User: A phenylalanine sits at the end of a helix on this target, an unannotated protein from a freshwater metagenome. How do substitutions in a 74-residue minibinder change the fit around it?
Target: MSTVATLVVGQDGSATKNASSANITSKADRTIFLDRRRAVDVIIIGGNTARNEPYKRTPAPLIVCSRGTTNPVAENPIAQLWNCSPSEAVDKARKLFGERILIEGGPKMITDLVNSGKIDQLELSLTQVTGGENIIDWRLLLTKFKNVEMKQIDDTYFYSAVN
Starting binder: NEEEEEEREDLLYTLNRLLKFAKRRLGGSSKAVKILEALIEAVKNKDEAEVKKLFGEFNKEMVKEAMKDDSFIR

Structure prediction before any mutation:
Amino acid sequence: MSTVATLVVGQDGSATKNASSANITSKADRTIFLDRRRAVDVIIIGGNTARNEPYKRTPAPLIVCSRGTTNPVAENPIAQLWNCSPSEAVDKARKLFGERILIEGGPKMITDLVNSGKIDQLELSLTQVTGGENIIDWRLLLTKFKNVEMKQIDDTYFYSAVN
Amino acid sequence: NEEEEEEREDLLYTLNRLLKFAKRRLGGSSKAVKILEALIEAVKNKDEAEVKKLFGEFNKEMVKEAMKDDSFIR
Repeated sequence: MSTVATLVVGQDGSATKNASSANITSKADRTIFLDRRRAVDVIIIGGNTARNEPYKRTPAPLIVCSRGTTNPVAENPIAQLWNCSPSEAVDKARKLFGERILIEGGPKMITDLVNSGKIDQLELSLTQVTGGENIIDWRLLLTKFKNVEMKQIDDTYFYSAVN
Repeated sequence: NEEEEEEREDLLYTLNRLLKFAKRRLGGSSKAVKILEALIEAVKNKDEAEVKKLFGEFNKEMVKEAMKDDSFIR
């Protein structure tokens, strides 16, 4: 049914700070992030995200999409390593886990999936943080979608982009 | 404690959702469904060793399903 990607960036486009999105996010973003995870059938991330972000527990099955041979989050009992492309992972996950797919991968994975037409909705959070790494042109990313709505909660801007 | 009970409740919720979906897509006799049924019982019984073993089996089975012949896991 729907494949939703989520991404948080700081005011300067930083996707990480000190190698983690934990230093980019806000309280409002974290609350919505947790609620969204409970509404999906499966979560997909890449190997770098699995190594650098806290995925040892998830409320839904976790697919680590990587060409490696070791599951970097083996302590998460419902995590699996799939040796396939992100696009293949989306299609296979829909068949095995359900239609509500959440992409929490890094900006490159999300950008690639957007460009290959695999993302139905992008939920992008913009926080006030600056001075991080992995700067992305989030405004350009939003232009890939037909309709974009924005709302603000506390210090965080939430963009919901849909086709 | 409260955190452990909440985590167990979340896990049971997830496993029951997976079971329902797996019955529909893979069939009630499939290996994945049988493992999920045993997993749900092991979680309810707080049998940590059995839960760990069964997740290993479940994950192997789902990886096998995902990696079936490239023409067709769909």

Expert: Every complex here is modelled, so the binding outcomes are predictions, not measurements. That phenylalanine is the target's F97. Substitutions always refer to the binder, and each trial builds on the running best, initially the starting design.

User: Binder L18, in helix 1, packs against target P61 and F97; I73, in helix 3, against target K92. Is L18Q/I73L harmful or helpful?

Expert: Harmful, the prediction suggests, with no reliable pose. Polar glutamine probably suits that nonpolar patch poorly.

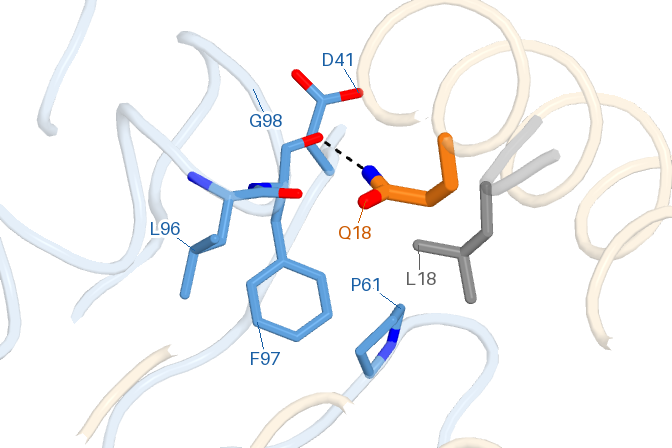
L18Q near target P61 and F97, with the old side chain gray, the new orange and target residues blue. In every panel, a dashed line is a polar contact in that particular model; the text follows the consensus of the predictions, so the two can differ.

User: Binder R25 lies near the target's like-charged K95, and F58, in helix 3, grazes target Q80. What happens to binding with R25K/F58L?

Expert: Predicted binding gets much weaker, and the pose is uncertain. Lysine keeps the charge, so losing the aromatic ring may matter more.

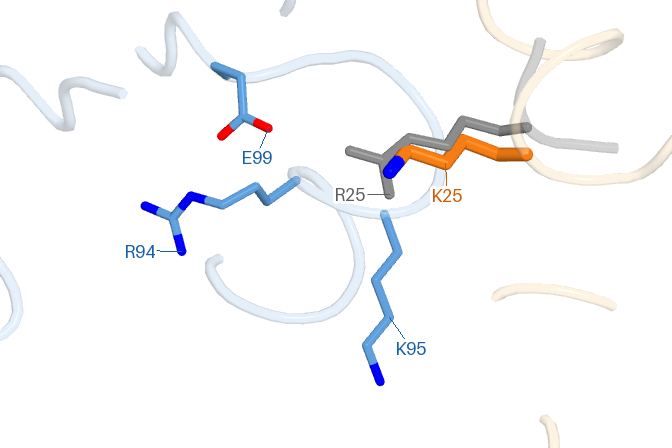
R25K near target R94 and K95.

User: Binder E7 has no steady contact. R17 salt-bridges target D41 and hydrogen-bonds to the target's V40 backbone, near positive R100. Would E7A/R17Y bind weaker than the running best, or stronger?

Expert: Much weaker, by prediction, without a dependable pose. Tyrosine cannot form that salt bridge, a plausible cause.

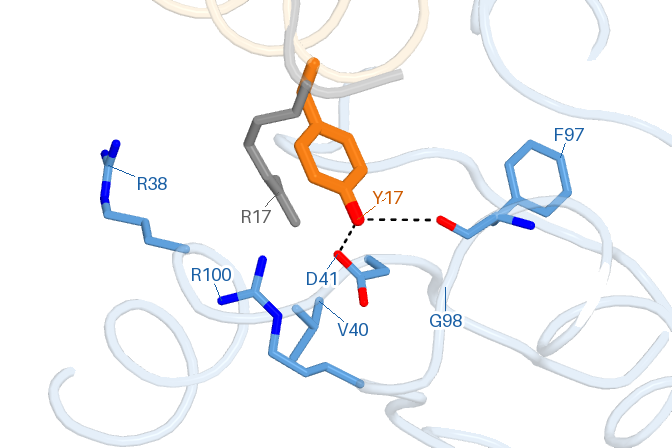
R17Y near target V40, D41 and R100.

User: Is R17H/F58P, at the residues touching target D41 and Q80, harmful or helpful?

Expert: Very harmful, apparently: the model finds no convincing pose. Histidine is short and mostly neutral, and proline may disrupt helix 3.

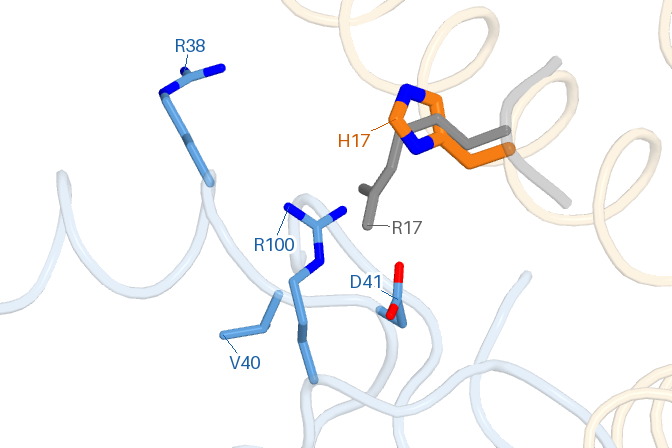
R17H overlaid on the earlier pose, near target D41.

User: Binder F21 rests on the target's K95 to G98, and F55 on target P77 and I78. What happens with F21L/F55Y?

Expert: Predicted binding weakens, leaving the pose unresolved. Leucine offers less surface and tyrosine adds a polar hydroxyl; either could spoil the packing.

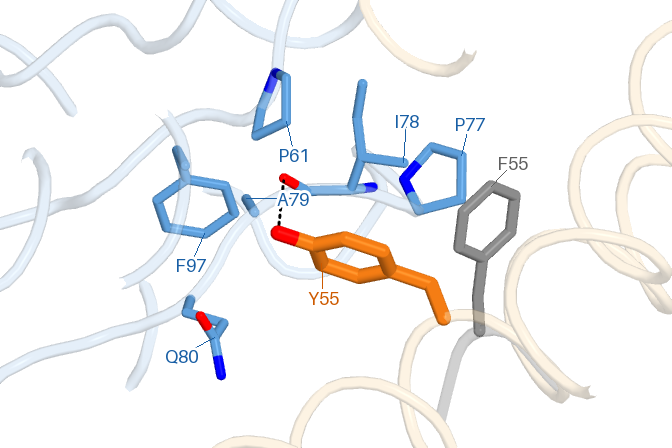
F55Y near target P77 and I78.

User: Binder R17 pairs with target D41, while R74, in the terminal loop, brushes target K95. Would R17V/R74L bind weaker or stronger?

Expert: Much weaker, the model suggests, with no trustworthy pose. Valine also lacks the reach and charge for D41, though R74L may contribute.

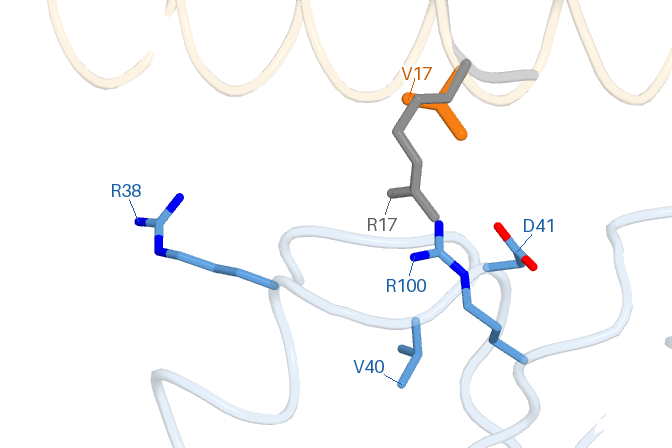
R17V overlaid on the earlier pose, near target D41.

User: Binder L18 covers target P61 and F97, and F58 skims target Q80. Is L18A/F58V harmful or helpful?

Expert: Very harmful, as predicted binding goes, and no clear pose emerges. Shrinking both side chains probably leaves the interface underfilled.

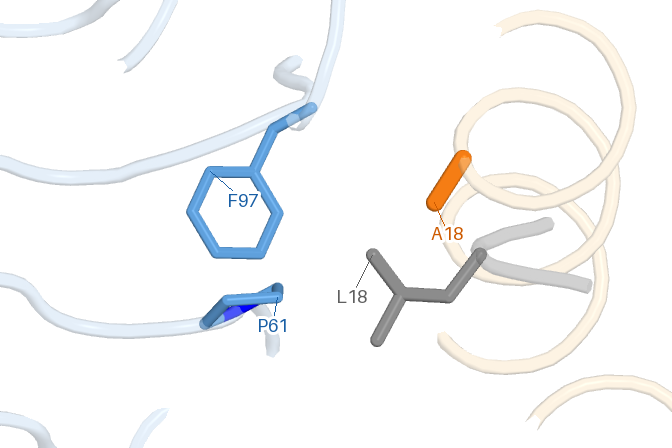
L18A near target P61 and F97.

User: What happens with L18Q/F55L, where the old residues meet target P61/F97 and P77/I78 respectively?

Expert: Predicted binding gets weaker. Binder Q18 still touches F97 and hydrogen-bonds to the target's D41 backbone, but leaves P61; L55 keeps its partners. Binder T14 and N59 lose hydrogen bonds to the target's P59 and A79 backbones. The new bond seemingly cannot repay those losses.

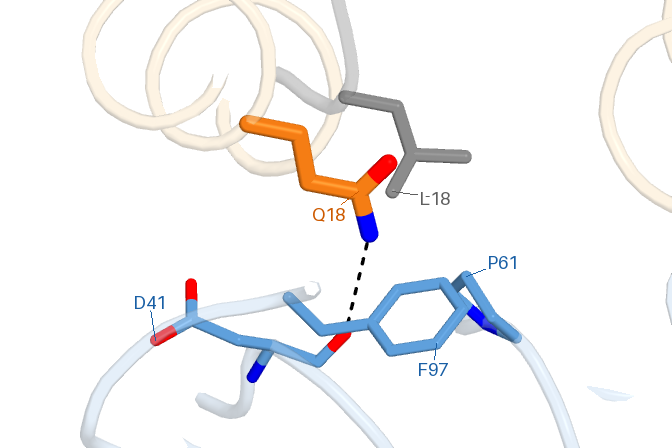
L18Q near target D41, P61 and F97.

User: Binder E7, early in helix 1, has no steady partner; E65, in helix 3, lies against target L96. Would E7R/E65L bind weaker or stronger?

Expert: Stronger, the model suggests, making this the running best. Binder L65 gives L96 a nonpolar partner, a likely benefit. Binder I73 also reaches L96, and D70 gains salt bridges to target K92 and K95. Binder R7 approaches the target's like-charged R57, which explains no gain.

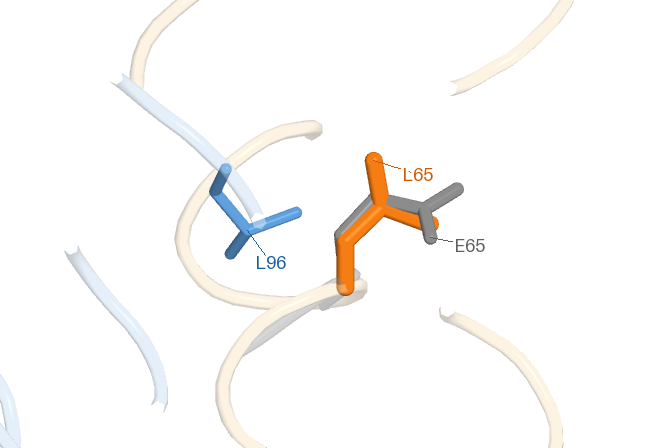
E65L beside target L96.

User: Binder T14 hydrogen-bonds to the target's P59 backbone, and R25 now leans on target K95. Is T14I/R25A harmful or helpful?

Expert: Helpful, by prediction, and both carry forward. Binder I14 trades that bond for packing against target P59, P61 and I78, a nonpolar cluster suited to isoleucine. Binder A25 hardly reaches K95 and may relieve repulsion. Their shares cannot be separated.

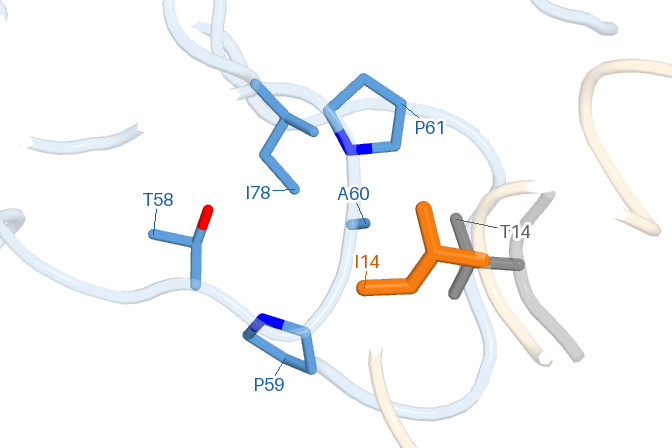
T14I near target P59, P61 and I78.

User: Binder R17 still bridges to target D41, and L26, in helix 1, grazes target L96. What happens with R17E/L26D?

Expert: Predicted binding gets much weaker, with no settled pose. Glutamate probably repels D41, and aspartate is a poor neighbour for L96.

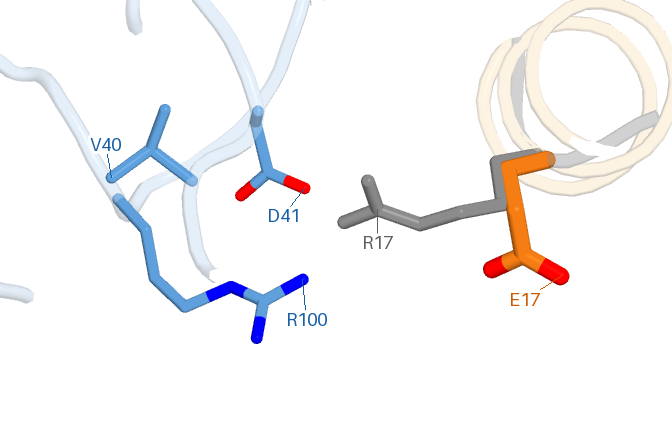
R17E overlaid on the earlier pose, near target D41 and R100.

User: Binder L26 brushes target L96, and L65 packs against it. Would L26F/L65V bind weaker or stronger?

Expert: Much weaker, according to the model. Both new residues contact L96, but binder M62 loses target F97. The changed shapes may shift helix 3.

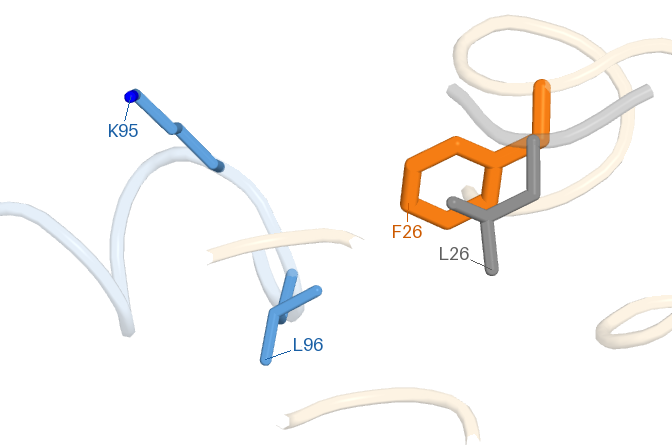
L26F near target K95 and L96.

User: Binder V43, in helix 2, has no steady target contact, and F58 just reaches target Q80. Is V43L/F58W harmful or helpful?

Expert: Helpful, the prediction suggests, giving a new running best. Binder W58 packs against target F97, while L43 stays off the interface and R17 loses its bond to the target's V40 backbone. The larger ring probably fills space, consistent with the poorer showing of smaller residues here, though L43 could contribute indirectly.

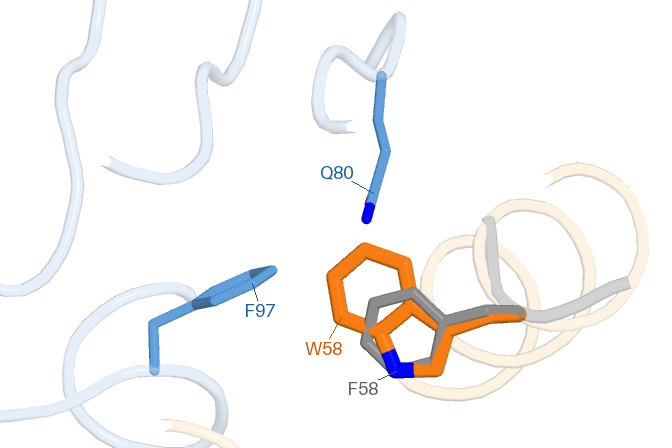
F58W near target Q80 and F97.

User: Binder R7 lies against target R57, and L65 against target L96. What happens with R7I/L65D?

Expert: Predicted binding weakens sharply, and the pose becomes unreliable. Putting a carboxylate against nonpolar L96 is a likely cost.

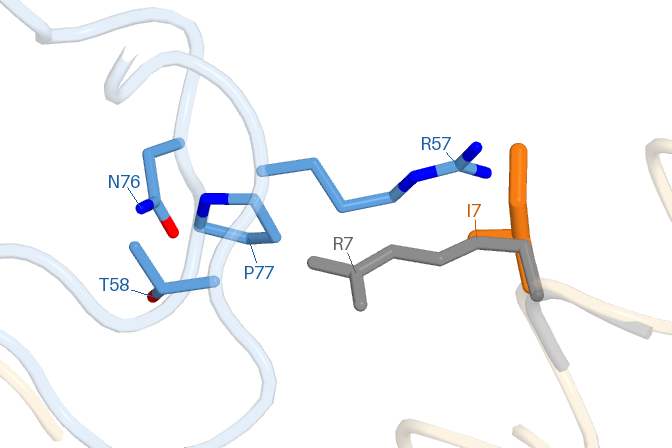
R7I near target R57 and P77.

User: Binder N59, in helix 3, hydrogen-bonds to target Q80 and the P77 backbone. A66 touches target W82, and its backbone bonds to target K92. Would N59L/A66E bind weaker or stronger?

Expert: Much weaker, the model suggests, with no credible pose. Leucine cannot make those side-chain bonds, and glutamate may crowd W82.

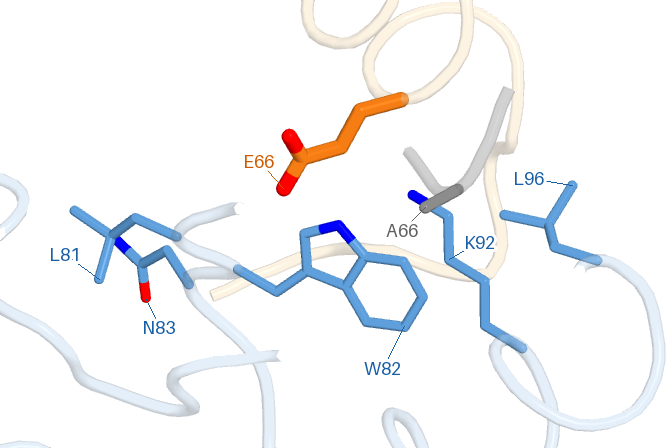
A66E near target W82 and K92.

User: In helix 3, binder V63 rests on target Q80, and S71 has no steady contact. Is V63I/S71L harmful or helpful?

Expert: Neither, apparently; predicted binding is about the same, so the running best stays. Binder I63 keeps Q80 and L71 only skims target K95, presumably adding little useful surface.

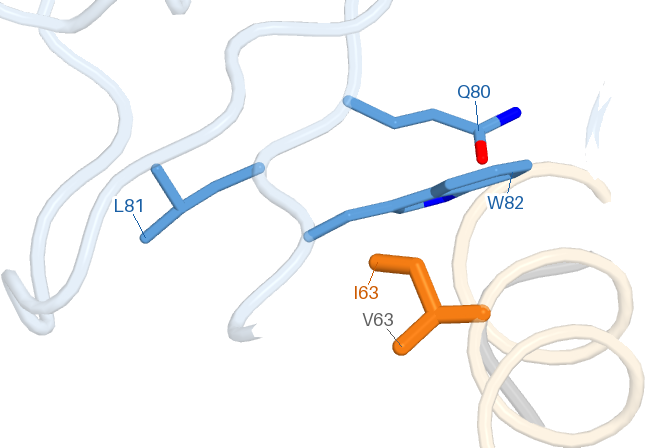
V63I near target Q80 and W82.

User: Binder N59 bonds to target P77 and Q80, while D70 now lacks a steady partner. What happens with N59V/D70Q?

Expert: Predicted binding gets much weaker, with the pose in doubt. Valine, like leucine, removes the hydrogen-bonding amide, which probably matters here.

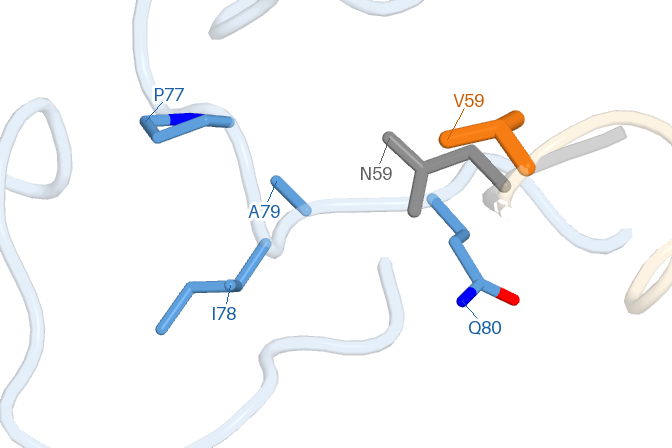
N59V overlaid on the earlier pose, near target P77 and Q80.

User: Binder L11, in helix 1, packs against target I78, and A66 against target W82. Would L11S/A66S bind weaker or stronger?

Expert: Much weaker, by prediction, and no firm pose appears. Both serines put hydroxyls against largely nonpolar surfaces, which may be the cost.

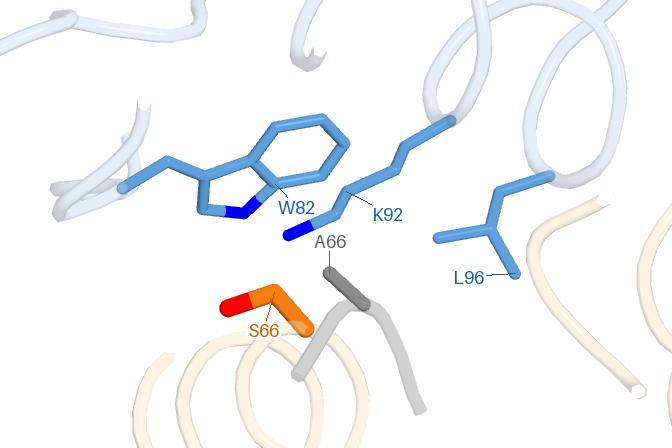
A66S near target W82 and K92.

User: Binder L65 meets target L96, and A66 meets target W82 and K92. Is L65M/A66W harmful or helpful?

Expert: Very harmful, the model suggests. Binder M65 keeps L96, and W66 spreads over target W82, N83, C84 and K92. But binder L18 loses target P61, W58 loses target F97, and N59 loses its bond to target P77. The bulky ring probably levers the binder out of position.

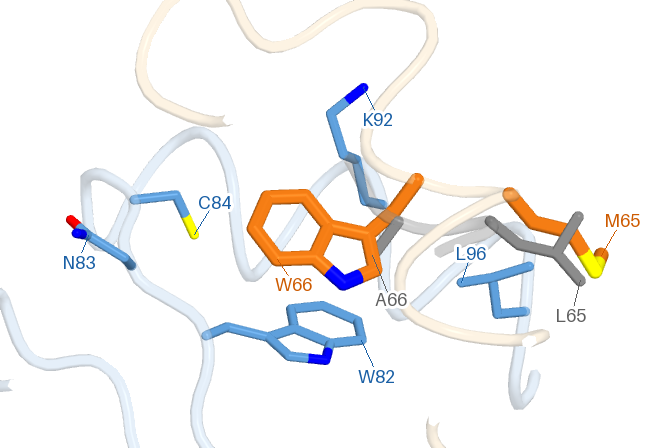
A66W and L65M near target W82, K92 and L96.

User: Which design comes out best overall?

Expert: The one carrying E7R/T14I/R25A/V43L/F58W/E65L. It has a confidently modelled interface and is predicted to bind far better than the start.
Final binder: NEEEEERREDLLYILNRLLKFAKRALGGSSKAVKILEALIEALKNKDEAEVKKLFGEWNKEMVKLAMKDDSFIR

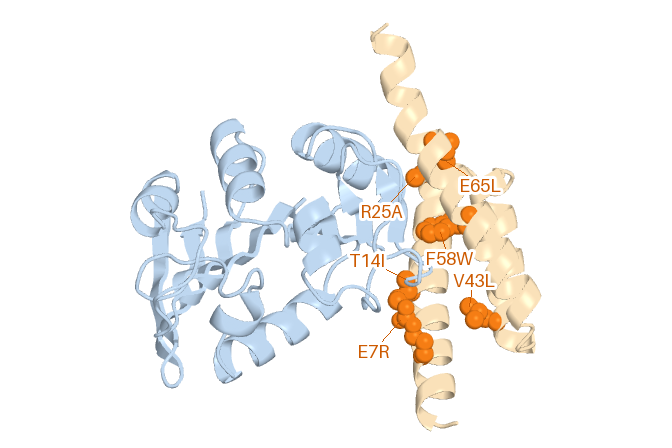
The final complex, target pale blue and binder pale orange, with side chains changed from the start as orange spheres.

User: What does this target want from a binder?

Expert: The predictions favor nonpolar packing around target L96 and F97, from binder L18, F21, W58, M62 and L65. Binder L11, I14 and F55 extend that cover across the target's P59, P61, P77 and I78. They also favor two polar anchors: arginine at binder position 17 for target D41, and asparagine at 59 for target P77 and Q80. At 66, small, nonpolar alanine suits target W82.

Substitutions came in pairs, so individual effects remain inferences. Still, the predictions argue against replacing either anchor, shrinking 18 or 58, placing acidic residues against target L96, and adding bulk or polarity at 66.